# Antibody Fv substitutions against a putative DNA-binding protein from Hyphomicrobiales

Target sequence: MTNKLAFKNLVLHTEKASDLLTAMANEKRLQILCALSDEELSVSRLADKVELSQSALSQHLAKLRALKLVSTRRDAQMIYYSVDSPMIEPVLDALNLVFTQHEAPGVVYKNK

Starting Fv (numbered sequentially per chain; H: heavy, L: light, target residues unprefixed): VH: QITLKESGPTLVKPTQTLTLTCTFSGFPVSISSISVSWIRQPPGKALEWLASIYKDDNKRYNPSLKSRLTVTKDTSKNQVVLTMTNMDPVDTATYYCARLYFFRFEYWGQGTLVTVSS VL: DIQMTQSPSSLSTSVGDRVTITCRASQDVSFPLAWYQQKPGKAPKLLIYDAFTLQSGVASRFSGSGSGTDFTFTISSLQPEDVATYFCQQGRRTPFTFGQGTKLEIK

Modelled complex:
């Protein structure tokens, strides 16, 4: 690793950055993280929102849990998921900005 | 600019039902794309979270008050409405609506003082 | 419920001094911990979120640190306009809960 590369903080953390991006690199996992951006959700409600069976959802959630990007809370028979990493919001914001600018060239709306 | 503004009565009598409206403006952003919370502050006391209504219309209530609270969203008017039943003098407080984003309150209305007395 | 306890309850110090306020949670909060400034008759203003991240437009003299149950808010050099009440808020679990506040004054 050279100290002359741009983005010096990123260069120091490329393995962790690669792991994060790999976990997020899936349409359904991005939808899951967007759904959890403001609230915790039960497995059944999350499955409905992202249009997956609970078994398919469980496989995606396992990948997110493995990097501690989401966490669980049990309340009686219900399991709830929530975002559990401060890294998620900045990435979602950046992606949202990119696709807002590219959908409507010349007009930029920032929406968090 | 995202703005929120509370409106409703400033004086209610004990046992009455309080209805407060939070009006959102921030064209082109719609209330359907944000989550909103209600938070109150009794004079000289700590803030108390009351309820949240999320982008998907899901709702969460403070368990200590949940039997008295209802929150709804009217997307055609860009409004969120809080109803609180059986008001008591201990419910005297400034009531705020705020935008909930990633578990924090980024934008707040100016607040409205609601006094509960005979 | 997660209780948030702040220390001190009030603080009087001089312009230019370093100010430190602490917040302790009764249970692990992980990272969603915010700090607010509130001036009399005004709504709270978000200063810090996720324990350490400065909100856009907030002066760099404000900072936050900590994790888990113990969190610290710092003003590196107190200014006259910083007279206010400061409080923390946990976002880990509903009900979202707030510290009781620290009233900051200038001697």
């Amino acid at each position: 690793m050279t100290n002359k590369l741009a983005f010096k903080n990123l260069v120091l953390h490329t393995e962790k950055a690669s792991d994060l991006l790999t976990a997020m690199a899936n349409e359904k996992r991005l939808q899951i993280l967007c759904a959890l951006s403001d609230e915790e959700l039960s497995v059944s409600r999350l499955a409905d929102k992202v249009e997956l069976s609970q078994s398919a959802l469980s496989q995606h959630l396992a990948k997110l849990r493995a990097l501690k990007l989401v966490s669980t809370r049990r309340d009686a028979q219900m399991i709830y998921y929530s975002v559990d990493s401060p890294m998620i919001e900045p990435v979602l914001d950046a992606l949202n900005l990119v696709f807002t600018q590219h959908e409507a060239p010349g007009v930029v709306y920032k929406n968090k | 600019q995202i703005t929120l503004k509370e409106s409703g009565p400033t004086l209610v009598k004990p046992t009455q039902t309080l209805t407060l409206t939070c009006t959102f403006s921030g064209f082109p952003v719609s209330i359907s794309s944000i989550s909103v919370s209600w938070i109150r502050q009794p004079p000289g006391k700590a803030l108390e979270w009351l309820a949240s209504i999320y982008k998907d219309d899901n709702k969460r209530y403070n368990p200590s008050l949940k039997s008295r609270l209802t929150v709804t969203k009217d997307t055609s008017k860009n409004q969120v409405v809080l109803t609180m039943t059986n008001m008591d003098p201990v419910d005297t407080a400034t009531y705020y609506c705020a935008r909930l984003y990633f578990f924090r309150f980024e934008y707040w209305g100016q607040g409205t003082l609601v006094t509960v007395s005979s | 419920d997660i209780q948030m306890t702040q220390s001190p309850s009030s603080l009087s110090t001089s312009v230019g001094d370093r100010v430190t306020i602490t917040c302790r949670a009764s249970q692990d909060v992980s990272f969603p911990l915010a700090w607010y400034q509130q001036k009399p008759g005004k709504a709270p203003k978000l200063l810090i979120y996720d324990a350490f991240t400065l909100q856009s437009g907030v002066a760099s003299r404000f900072s936050g640190s900590g994790s888990g149950t113990d969190f610290t808010f710092t003003i590196s050099s107190l200014q006259p306009e910083d007279v206010a009440t400061y409080f923390c808020q946990q976002g880990r679990r509903t009900p979202f809960t707030f510290g009781q506040g620290t009233k900051l004054e200038i001697k």

All structures and binding outcomes here came from computational prediction, and none was measured.

## 1. H:F103V + L:F31Y

H:F103V + L:F31Y scored far below the starting Fv, which remained the working design. H:F103 had rested against D38 and E39, and L:F31 against the target's D84–S85–P86 loop. The variant could not be placed reliably on the target, so its contacts gave no clue to which substitution was responsible.

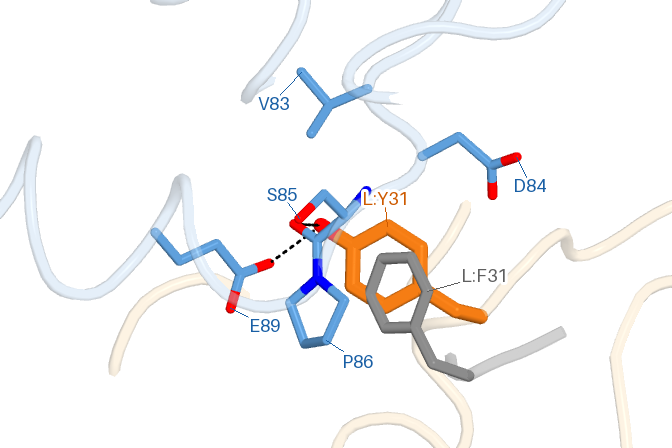
L:F31Y near D84, S85 and P86, with the old side chain gray, the new one orange and target residues blue. Throughout, dashed lines are the polar contacts of just the one model drawn; the description keeps to bonds found in a majority of the models.

## 2. H:F102R + L:P95E

H:F102R + L:P95E came out ahead in the prediction and became the working design. In CDR-H3, the arginine gave up packing against S37 and a backbone hydrogen bond to D38, but formed salt bridges with E89 and D93 on a target helix. In CDR-L3, the glutamate paired with R73, despite lying near D75, where proline had made no lasting contact. The new charge pairs probably outweighed the contacts lost around D38, though neither substitution could be credited alone.

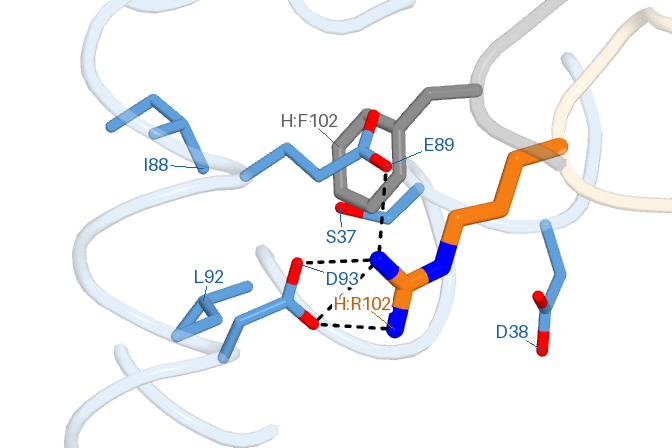
H:F102R with S37, D38, E89 and D93.

## 3. H:Y54K + L:F31Q

Predicted binding was much weaker with H:Y54K + L:F31Q, and the pair was dropped. Two aromatic rings were removed together, one lying against E39 and the other against the D84–P86 loop. No dependable pose emerged to show which loss mattered more.

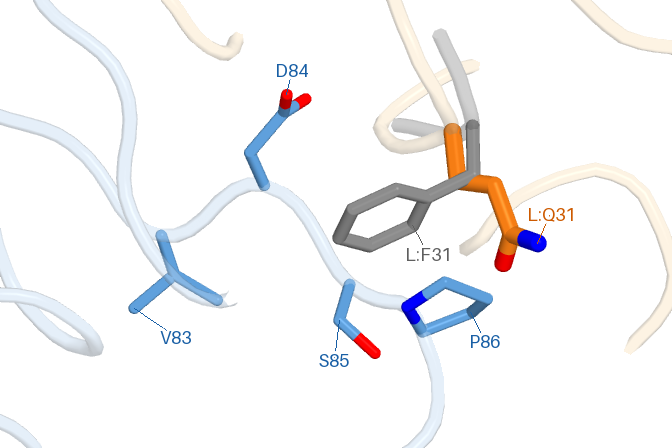
L:F31Q overlaid on the earlier pose, beside D84, S85 and P86.

## 4. H:S33A

H:S33A scored about level with the working design and was not kept. Neither serine nor alanine at this CDR-H1 position held a contact with the target, suggesting that the hydroxyl contributed little.

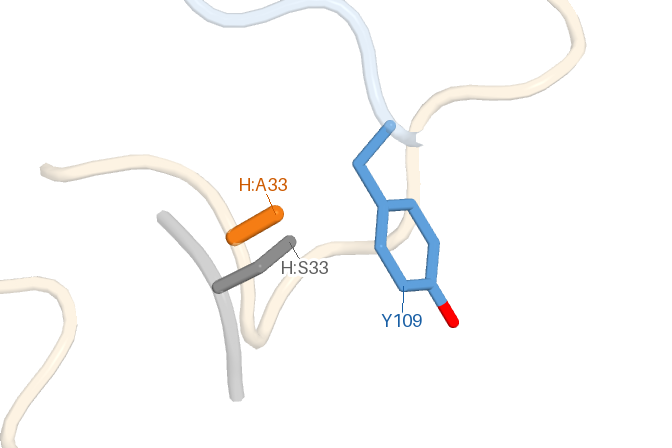
H:S33A with the target's Y109.

## 5. L:T94S + L:F96L

L:T94S + L:F96L gave a better predicted binder, and both substitutions were carried forward. L:T94 had only grazed E40 and R73, whereas serine hydrogen-bonded to E40 through both backbone and side chain. Neither L:F96 nor L:L96 engaged the target. The bonds to E40 were the likeliest explanation, but the leucine may have helped by reshaping CDR-L3.

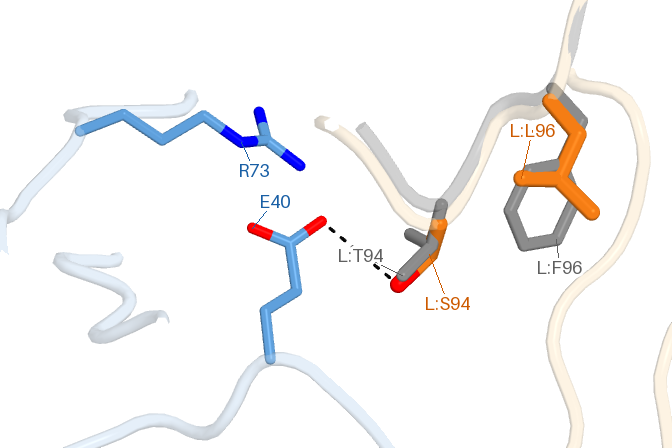
L:T94S + L:F96L with E40 and R73.

## 6. L:E95Q

L:E95Q fell far behind in the prediction and was rejected. Glutamine is similar in size to glutamate but uncharged, and the salt bridge to R73 disappeared, as did a hydrogen bond from H:R60 to the E40 backbone. Pairing with R73 appeared to be worth more than relief from the nearby negative charges of E40 and D75.

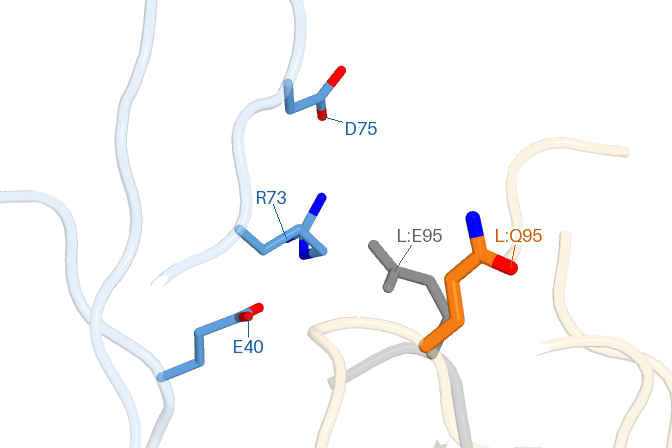
L:E95Q among E40, R73 and D75.

## 7. H:R104F + L:F31L

H:R104F + L:F31L made a much poorer predicted binder and was discarded. The pair removed the charge that had bridged H:R104 to E89 and the ring that had covered the D84–P86 loop. Either could have mattered, and the modelled complex was too uncertain to separate them.

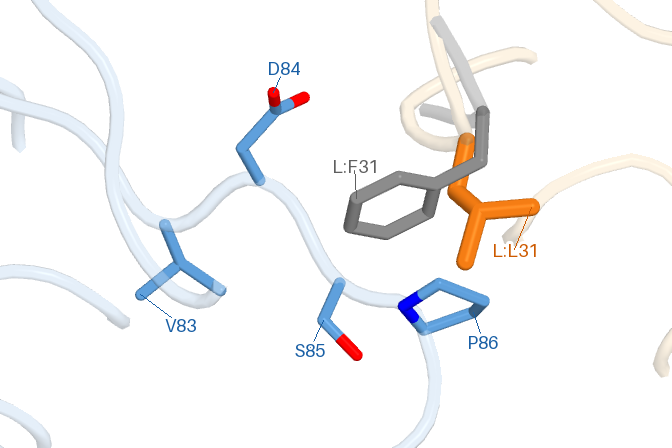
L:F31L superimposed on the earlier pose, near D84, S85 and P86.

## 8. H:V29S

H:V29S left predicted binding essentially unchanged and was not adopted. H:V29 had touched N111 in the starting Fv but had no stable contact in the working design, and serine added none.

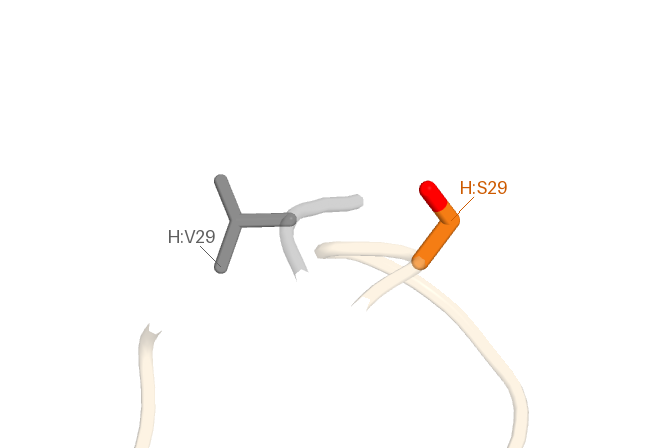
H:V29S, with the old binder laid onto the new pose and no target residue close enough to draw.

## 9. L:F31Y

Alone, L:F31Y scored on a par with the working design, so phenylalanine stayed. Tyrosine preserved the packing against D84, S85 and P86 and added a hydrogen bond to the S85 backbone, without evident benefit. This tolerance pointed to H:F103V as the likelier problem in trial 1, although the surrounding design had since changed.

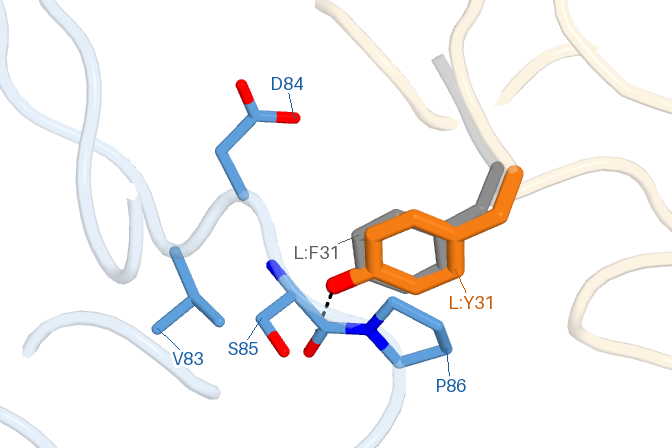
L:F31Y beside V83, D84, S85 and P86.

## 10. L:P32K

Predicted binding was stronger with L:P32K, which joined the working design. The CDR-L1 proline had made no persistent contact, while lysine reached E89 and formed a salt bridge. H:F103 also gained packing against E40. The result suggested that E89 could use another positive partner, even with H:R102 and H:R104 already beside it.

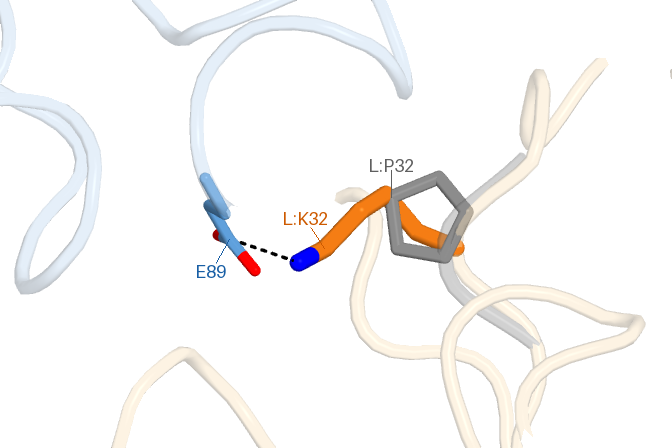
L:P32K with E89.

## 11. L:F31Y

Retried beside the new lysine, L:F31Y again came out about even and was left out. The ring kept its loop contacts and the hydroxyl bonded to the S85 backbone. L:K32 gained a hydrogen bond to the V83 backbone while L:R92 lost its bonds to S82 and V83, so the changes may have cancelled.

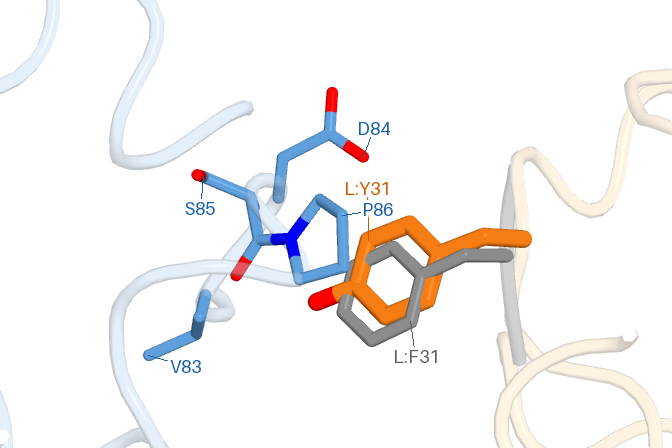
L:F31Y alongside target residues V83 to P86.

## 12. H:R102F + H:F103Y

H:R102F + H:F103Y scored below the working design and was set aside. H:F102 recovered its original contacts with S37 and D38 but lost the salt bridge to D93. H:Y103 did not maintain the packing that phenylalanine had made against D38, E39 and E40. Both losses were plausible causes, and renewed contact around D38 did not appear to compensate.

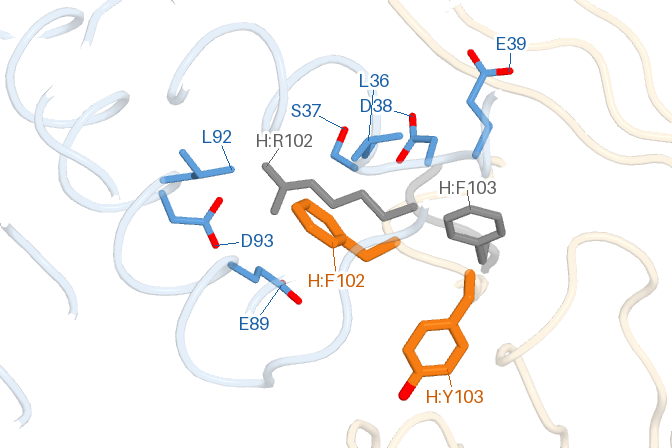
H:R102F + H:F103Y with S37, D38, E39, E89 and D93.

## 13. H:R102T + H:R104K

With H:R102T + H:R104K, predicted binding was far weaker, and both arginines were retained. Threonine made hydrogen bonds with S37, D38 and E89, and lysine still bridged to E89. However, the salt bridge to D93 was gone, along with that between H:K55 and D38. Added hydrogen bonds seemed a poor exchange for these charge pairs, although a cost from the lysine could not be excluded.

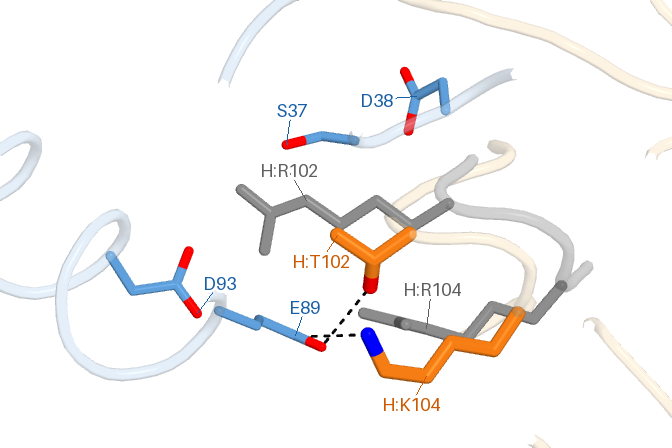
H:R102T + H:R104K near S37, D38, E89 and D93.

## 14. H:Y54K

H:Y54K by itself came out behind in the prediction and was not kept. In CDR-H2, tyrosine's packing against E39 gave way to a hydrogen bond with the D38 backbone, and the lysine formed no salt bridge despite its acidic surroundings. Packing of H:N58 against R45 and H:F103 against E40 was also lost. A ring seemed to suit this spot better than a charge. The larger drop in trial 3 hinted that L:F31Q had carried its own cost in that earlier design.

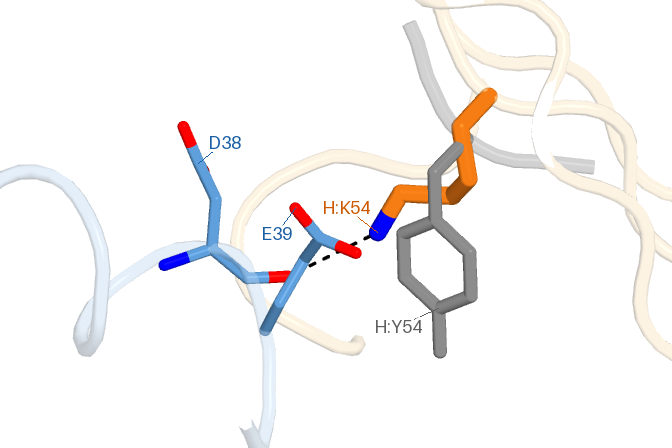
H:Y54K beside D38 and E39.

## 15. H:N58Q + L:D50F

H:N58Q + L:D50F was a poorer predicted binder, leaving the working design as it was. The longer glutamine hydrogen-bonded to R45 instead of E39. Phenylalanine replaced a likely repulsion between L:D50 and E89 with packing, but L:R92 lost its hydrogen bonds to S82 and V83. The lost bonds may have outweighed that relief, though neither substitution was tested separately.

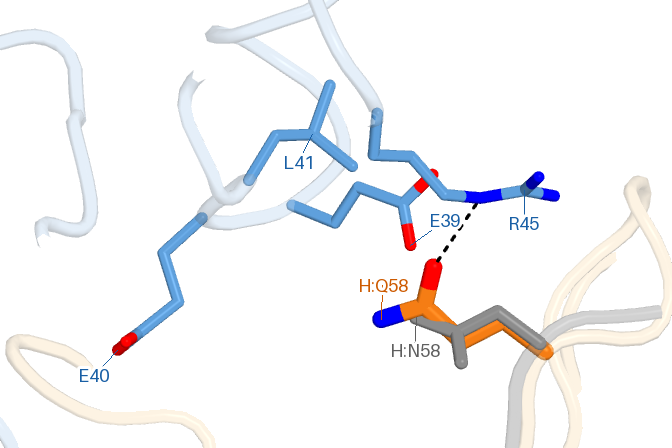
H:N58Q with E39, E40 and R45.

## 16. L:R93P + L:E95P

L:R93P + L:E95P scored below the working design and was dropped. L:P93 touched E40 and removed a positive charge from beside R73, but L:P95 could not pair with R73, and H:F103 lost contact with D38 and E40. The decline agreed with trial 6 on the value of the R73 salt bridge, though the contacts did not establish why it was smaller here.

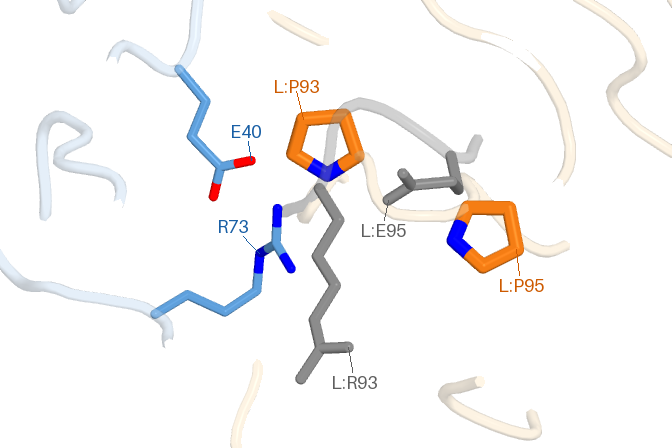
L:R93P + L:E95P near E40 and R73.

## 17. L:K32Y

L:K32Y weakened predicted binding, so lysine stayed. Tyrosine lay against V83 and hydrogen-bonded to its backbone, while L:R92 lost its own bond there and the salt bridge from position L:32 to E89 vanished. Since lysine outscored both proline and tyrosine, its charge was probably what counted.

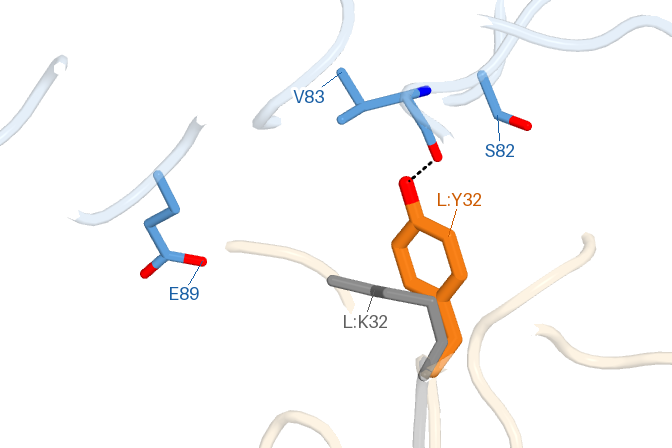
L:K32Y with S82, V83 and E89.

## 18. H:Y101D

H:Y101D made no clear difference to the prediction and was not adopted. By now this CDR-H3 tyrosine only brushed D38 and D93. Aspartate brought a negative charge near D38 without apparent penalty, suggesting that the position had become peripheral.

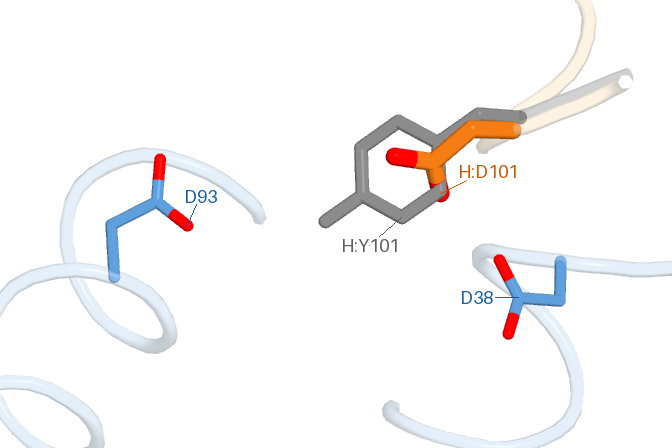
H:Y101D with D38 and D93.

## The resulting design and what the target favored

The best design carried H:F102R + L:P32K + L:T94S + L:P95E + L:F96L. It scored far above the starting Fv, and its interface was predicted with confidence.

Final sequence: VH: QITLKESGPTLVKPTQTLTLTCTFSGFPVSISSISVSWIRQPPGKALEWLASIYKDDNKRYNPSLKSRLTVTKDTSKNQVVLTMTNMDPVDTATYYCARLYRFRFEYWGQGTLVTVSS VL: DIQMTQSPSSLSTSVGDRVTITCRASQDVSFKLAWYQQKPGKAPKLLIYDAFTLQSGVASRFSGSGSGTDFTFTISSLQPEDVATYFCQQGRRSELTFGQGTKLEIK

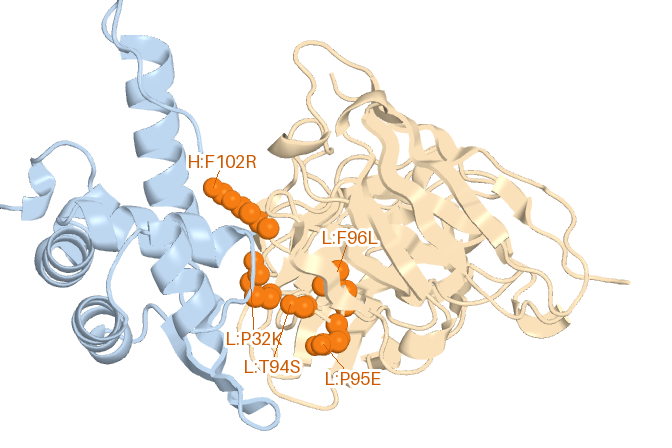
The whole final complex, with the target pale blue, the binder pale orange and side chains that differ from the start as orange spheres.

The predictions favored matching charges: H:R102, H:R104 and L:K32 facing the helix that carries E89 and D93, and L:E95 facing R73. Single substitutions supported this most directly for L:K32 and L:E95. They also favored aromatic rings against the target's loops, with H:Y54 and H:F103 at D38–E40 and phenylalanine or tyrosine at L:31 against D84–P86. Serine at L:94, introduced together with L:L96, supplied hydrogen bonds to E40.

On these predictions, the changes to avoid were neutralizing L:E95, trading salt bridges at E89 or D93 for neutral contacts, and replacing a well-seated ring with lysine merely because the surface was acidic. Valine and tyrosine at H:103 were also suspect, though each was tried only in a pair. The substitutions at H:29, H:33 and H:101, which had little or no target contact, left predicted binding about the same.